The target was a bacterial glutaredoxin, a small thiol-disulfide redox protein. The binder, an antibody Fv, sat over its active-site motif and the neighbouring loops and helices.

Target sequence: MSQPEITIYSTLVCPYCVAAKNFLKSKNLEWKEIRIDLDPAEREKMMARAKRTSVPQIFVGDVHVGGYDDMMALHREGKFEPLLAGSKE

Starting Fv: VH: QVQLQQSGPRLVRPSQTLSLTCAISGDSVNKRGLFWSWIRQSPSRGLEWLGRTFYVFVFNNDYAVSVKSRITVNPDTSRNQFTLQLNSVTPEDTALYYCARSNYPIGAGAFDYWGQGTLVTVSS VL: QSALTQPASVSGSPGQSITISCTGTSSDIGEYDFVSWYQQHPDKAPKVLLYDVSKRASGVSSRFSGSKSGNTASLTISGLQAEDQADYHCSSINDNAQHVFGGGTKLTVL

In silico complex, binder last:
Amino acid sequence: MSQPEITIYSTLVCPYCVAAKNFLKSKNLEWKEIRIDLDPAEREKMMARAKRTSVPQIFVGDVHVGGYDDMMALHREGKFEPLLAGSKE
Amino acid sequence: QVQLQQSGPRLVRPSQTLSLTCAISGDSVNKRGLFWSWIRQSPSRGLEWLGRTFYVFVFNNDYAVSVKSRITVNPDTSRNQFTLQLNSVTPEDTALYYCARSNYPIGAGAFDYWGQGTLVTVSS
Amino acid sequence: QSALTQPASVSGSPGQSITISCTGTSSDIGEYDFVSWYQQHPDKAPKVLLYDVSKRASGVSSRFSGSKSGNTASLTISGLQAEDQADYHCSSINDNAQHVFGGGTKLTVL
Repeated sequence: MSQPEITIYSTLVCPYCVAAKNFLKSKNLEWKEIRIDLDPAEREKMMARAKRTSVPQIFVGDVHVGGYDDMMALHREGKFEPLLAGSKE
Repeated sequence: QVQLQQSGPRLVRPSQTLSLTCAISGDSVNKRGLFWSWIRQSPSRGLEWLGRTFYVFVFNNDYAVSVKSRITVNPDTSRNQFTLQLNSVTPEDTALYYCARSNYPIGAGAFDYWGQGTLVTVSS
Repeated sequence: QSALTQPASVSGSPGQSITISCTGTSSDIGEYDFVSWYQQHPDKAPKVLLYDVSKRASGVSSRFSGSKSGNTASLTISGLQAEDQADYHCSSINDNAQHVFGGGTKLTVL
């Protein structure tokens, strides 16, 4: 079964985005990166999808994980990895 | 008052490892919102950013492409310092080395505090 | 071999204005507003003057101003004083998140 696409909304200089990407890389995961500092339309789309204005915003498929702190909280609870298999929670 | 105090040897032999330390006072190496960088200056290349460490949940590093295979920047929270380790040096690594601080997200391209500089000579 | 191009030297007389240019590519300067400027006196570490193209660092005189047009950033020093004699460096962050510097400009006050 294919992995859901991981999307990270980011900016050029974003330490939390770097930390999020490093975590995904440590798990041998790939992601699509969307630069909102280069594309105002993508910034508006992120804000509509996430209901947030800050980066990073992380999605697994259509599931909003949140920012770096949210992803790490899910990971510590064992709840992030099930999202990659297409399972809820 | 933020101050950056550098230390380390000034003469290194070719093929050896260059190691420098930057001790921080008036701030913390693990404070969020700050980048801790190493920058060097030589007559032939001018100022050159080498890499940085920063704390977000854990320490993270970014390195310049030109030195990425040879560089490590190591933070030390207990001593409130960070070190540069540059492996396999050649005479082209002879330079005046600085540590420097920058902030994010505002003014991320600017180094607002610098160490005093350490001239390192790589020579037989 | 610096990523950003600056004139090697400029000169001016006390009271005059001078401008130092810093040119890169669209990926170095044109697309982003990360240009910073530093003053460096002999045997001293660089001191930041301007960041984000035109914003002055704390304690920096309003005689120092910055601007950008296309791929060229400019530092302007008005009311030139003897103590302004120094090296001046520009820097930016490129689209690969790398810090890049100009080769430096020696300012002589005549």

Binder residues carry HC or LC for heavy or light chain, and unprefixed residues are the target's. Numbering is sequential along each chain and follows no antibody scheme. All structures and binding effects here were computed and would need confirming by experiment.

At the start, LC Y32, LC F34 and LC I93 gathered around the target's L12 loop, while CDR-H2 lay against the helix bearing P15, Y16, V18 and A19 and reached across to Y68. Each step was compared with its parent, the best design so far.

The first step combined HC R32Y + HC N60V + LC D95Y, and the binder was predicted to grip more loosely than the parent. HC R32 had hydrogen-bonded to Y16, HC N60 had touched A19 and hydrogen-bonded to N22, and LC D95 had grazed L12. Losing polar partners may have hurt, but the variant could not be placed reliably, and no single mutation could be blamed.

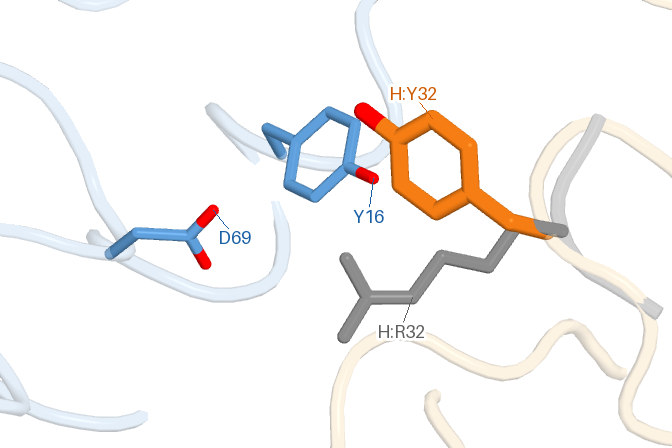
HC R32Y laid onto the parent's pose near Y16 and D69, with the old side chain gray, the new one orange and target residues blue. Dashes in these pictures mark polar contacts in a single prediction; the discussion ignores those that don't recur across predictions.

With LC I93V, the modelled grip was worse. This CDR-L3 isoleucine had rested against L12 and V13. The variant's pose was uncertain, but valine is one carbon shorter and probably filled that hydrophobic space less well.

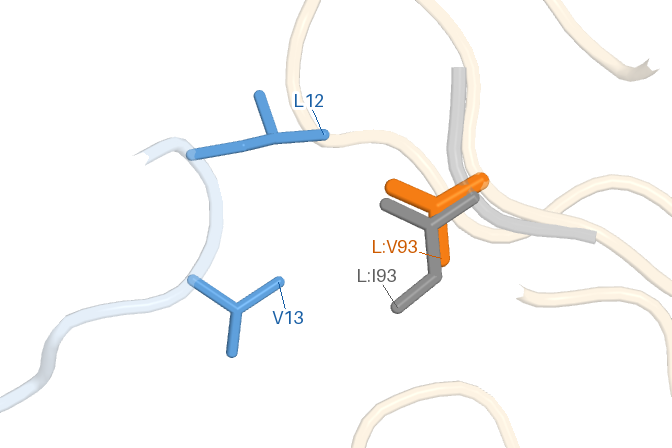
LC I93V laid onto the parent's pose beside L12 and V13.

The binder with LC E31R was predicted to outbind the parent by a wide margin. The CDR-L1 glutamate had made no lasting contact, whereas arginine lay against L38 in a target loop, and LC A97 picked up L12. Arginine's long aliphatic stem plausibly suited the leucine, and no salt bridge appeared. The mutation was carried forward.

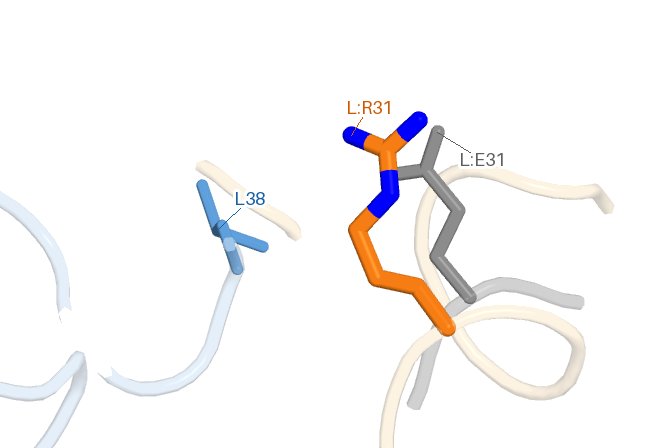
LC E31R with the target's L38.

Compared with that new parent, HC F35T + HC F54I + LC F34M showed a large loss of computed affinity. HC F35 had covered P15, HC F54 both P15 and V18, and LC F34 both L12 and V13. No dependable pose emerged. Removing three rings at once probably stripped this nonpolar ridge of its cover, though their separate shares were unknown.

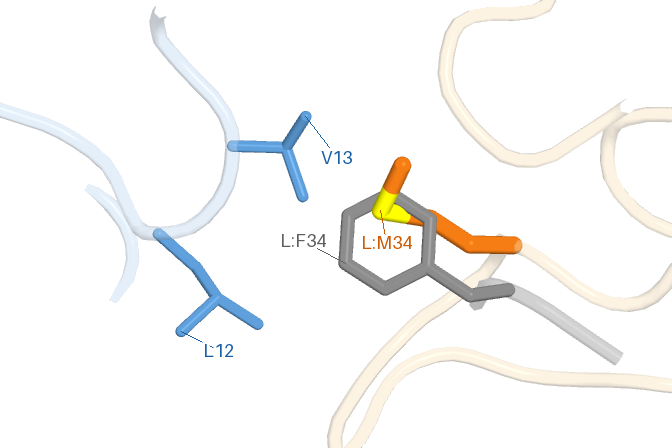
LC F34M beside L12 and V13.

Once HC V56L was made, the binder was expected to hold far more loosely. The CDR-H2 valine had nestled among P15, Y16, A19 and Y68, bridging two helices. Leucine kept the first three and lost Y68, suggesting that a compact, beta-branched shape mattered more than extra hydrophobic bulk.

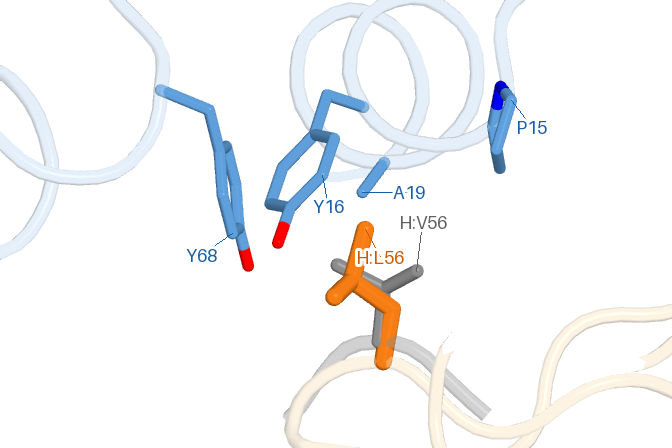
HC V56L among P15, Y16, A19 and Y68.

With HC V58I, the predicted grip was about the same. Neither side chain made a steady contact with the target, so the extra carbon presumably had nothing to act on. The parent was retained.

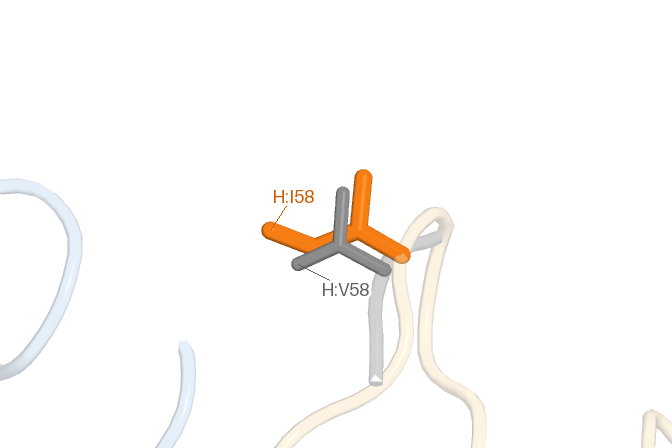
HC V58I, with no target residue close enough to draw.

The binder with HC V56W fell far short of the parent in predicted binding. It could not be positioned with confidence, but an indole was probably too large for the niche between the helices, consistent with the leucine result.

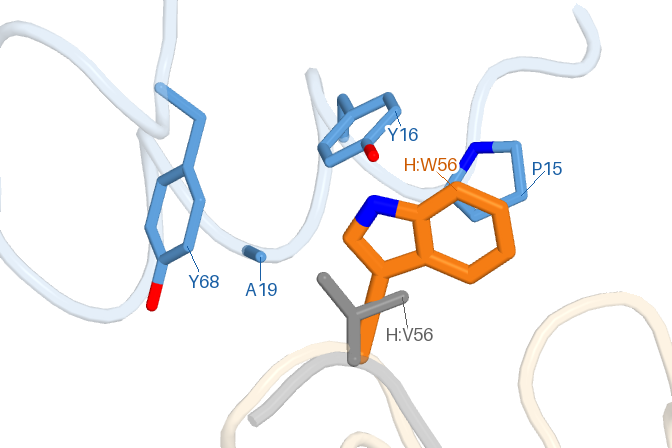
HC V56W with P15, Y16, A19 and Y68.

Relative to the parent, HC Y104L showed a loss of modelled affinity. The CDR-H3 tyrosine had spanned V13, C14 and P15. Leucine reached only P15, and LC I93 also lost its contact with V13. A broad ring seemed better suited to covering this junction of loop and helix.

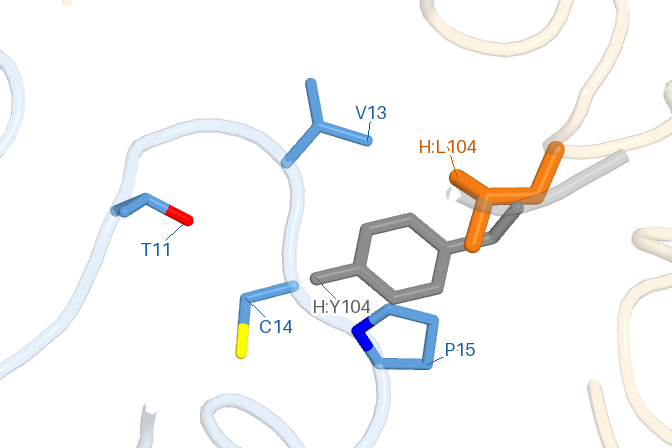
HC Y104L near T11, V13, C14 and P15.

Once HC F59W + HC N60Y + LC F34Y were made, the binder was predicted to grip more tightly. HC position 59 stayed out of steady contact. HC Y60 traded the asparagine's hydrogen bond to N22 for packing along V18, A19 and N22, while LC Y34 kept V13 but gave up L12. Elsewhere, HC R32 gained a salt bridge to D69, HC F35 reached V13, and HC Y104 reached Y16. Wider coverage of the helix was a plausible cause, although no mutation was tested alone. All three were carried forward.

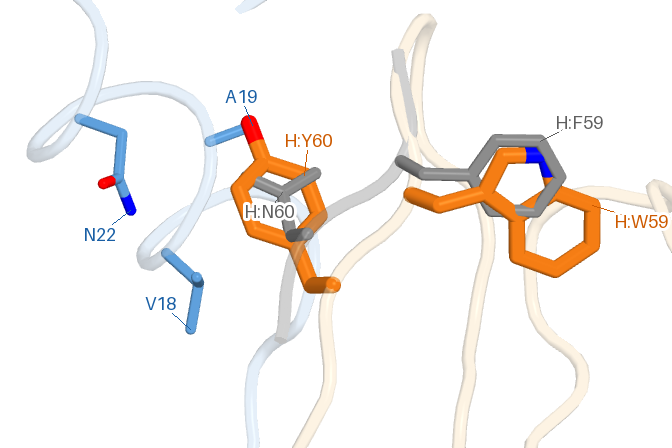
HC N60Y and HC F59W with V18, A19 and N22.

With HC F54Y + HC Y60F + LC D95Y, the computed grip was much worse. HC Y54 held P15 but lost V18, HC F60 kept the tyrosine's partners, and LC Y95 only brushed L12, as the aspartate had. An added hydroxyl may have sat badly beside V18, but the combination left the cause open.

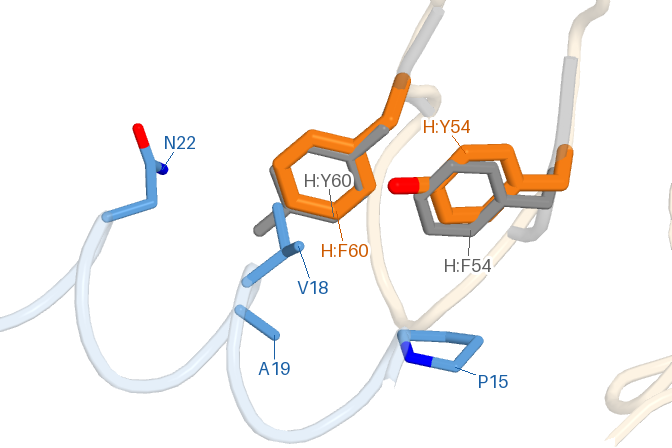
HC Y60F and HC F54Y with P15, V18, A19 and N22.

The binder with LC D95I was predicted to underperform the parent severely. Both side chains merely skimmed L12, so the contacts did not explain it. The aspartate may have supported the shape of CDR-L3, which would also fit the two losing combinations that contained LC D95Y.

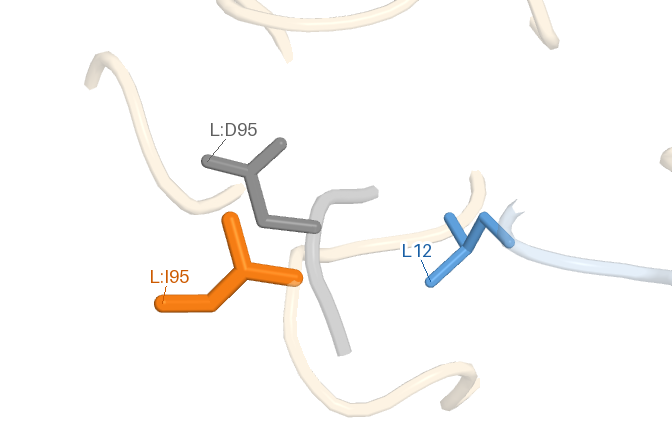
LC D95I beside L12.

Against the parent, LC Y32I showed a large drop in computed affinity. Isoleucine still packed against L12 and L38 but lacked the tyrosine's hydrogen bond to R35, on a target strand. New contacts from HC A108 to V13 and LC I93 to L12 did not compensate. The position apparently needed a polar tip as well as a hydrophobic body.

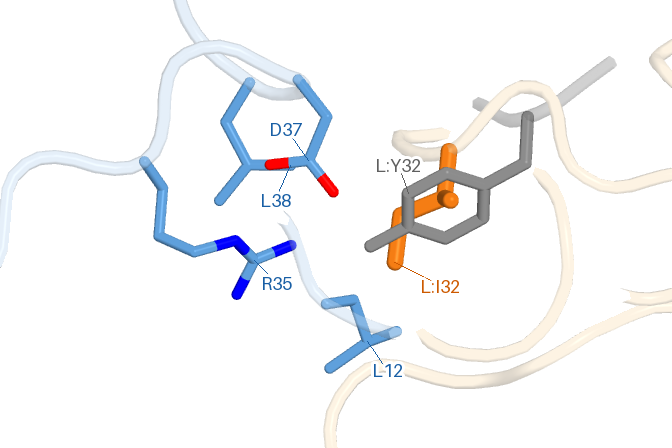
LC Y32I with L12, R35, D37 and L38.

Once LC Y34I was made, the expected hold was looser. The tyrosine had leaned on V13, whereas isoleucine made no persistent contact, although LC I93 gained L12. The shorter side chain probably could not cross the gap.

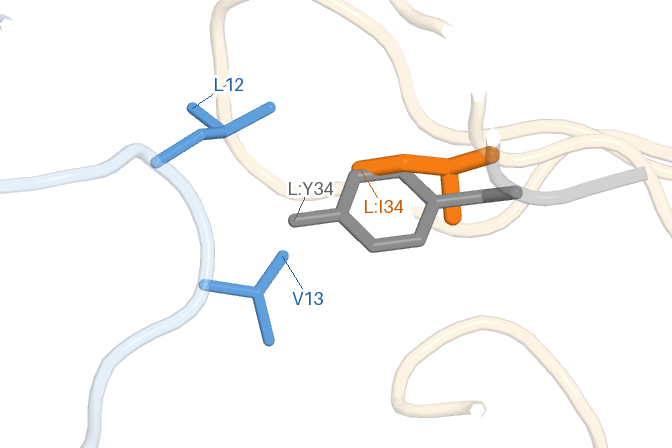
LC Y34I near L12 and V13.

With HC R32M + LC N94F + LC A97M, the binder gripped worse in the model. HC M32 kept Y16 but lost the D69 salt bridge, LC position 94 still only grazed L12, and LC M97 added V13 to its L12 contact. Elsewhere, HC Y60 gained a hydrogen bond to N22, HC A108 met V13 and LC Y32 met D37, while HC F35 lost V13, HC F54 lost V18 and HC V56 lost Y68. The missing charge pair was a reasonable suspect, but too much shifted to be sure.

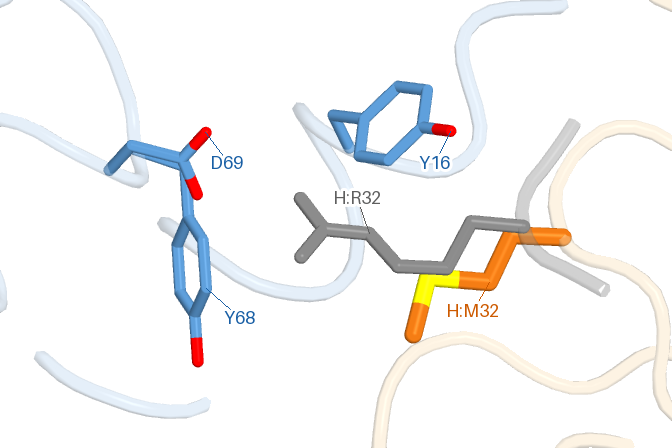
HC R32M with Y16, Y68 and D69.

The binder with HC F57D was predicted to outbind the parent by far. The CDR-H2 phenylalanine had made only glancing contact with Y68 and R76. Aspartate both packed against Y68 and hydrogen-bonded to it, and HC Y60 gained a hydrogen bond to N22. A small acceptor seemed to suit this polar edge better than a loosely seated ring, and the mutation was kept.

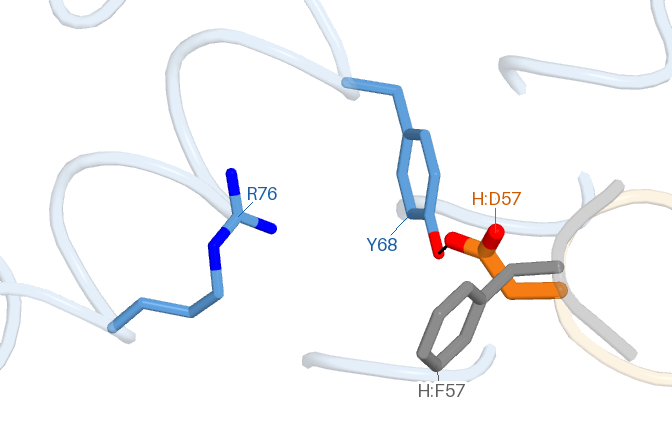
HC F57D with Y68 and R76.

The best design therefore carried HC F57D + HC F59W + HC N60Y + LC E31R + LC F34Y. Its predicted binding was far better than the start's, and its interface was modelled with confidence.

Final Fv: VH: QVQLQQSGPRLVRPSQTLSLTCAISGDSVNKRGLFWSWIRQSPSRGLEWLGRTFYVDVWYNDYAVSVKSRITVNPDTSRNQFTLQLNSVTPEDTALYYCARSNYPIGAGAFDYWGQGTLVTVSS VL: QSALTQPASVSGSPGQSITISCTGTSSDIGRYDYVSWYQQHPDKAPKVLLYDVSKRASGVSSRFSGSKSGNTASLTISGLQAEDQADYHCSSINDNAQHVFGGGTKLTVL

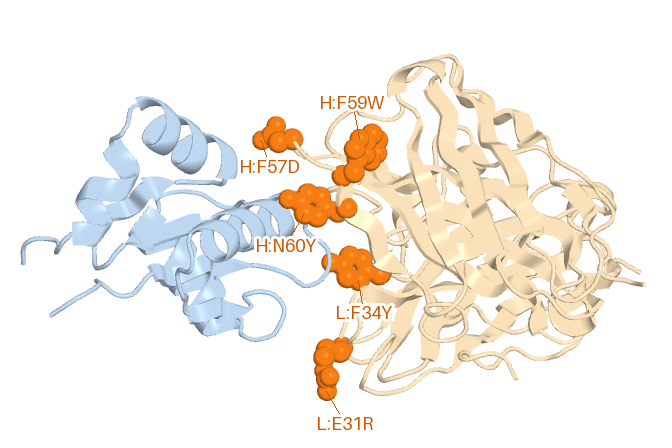
The final complex, with the target pale blue, the binder pale orange and side chains that differ from the start as orange spheres.

Overall, the predictions favored aromatic cover over the target's ridge from L12 to V18, supplied by HC F35, HC F54, HC Y104 and LC Y34, with closely fitted aliphatic side chains at HC V56 and LC I93. Around that core they favored residues that could both pack and make a polar link: LC Y32 to R35, HC D57 to Y68 and, on evidence from combinations only, HC R32 to D69 and HC Y60 to N22. Arginine was preferred to glutamate at LC position 31, beside L38. Extra bulk at HC V58 offered nothing. The changes to avoid were enlarging HC V56, shortening LC I93, exchanging the core rings for aliphatic side chains, and replacing LC D95 with a hydrophobic residue, however marginal its contact looked.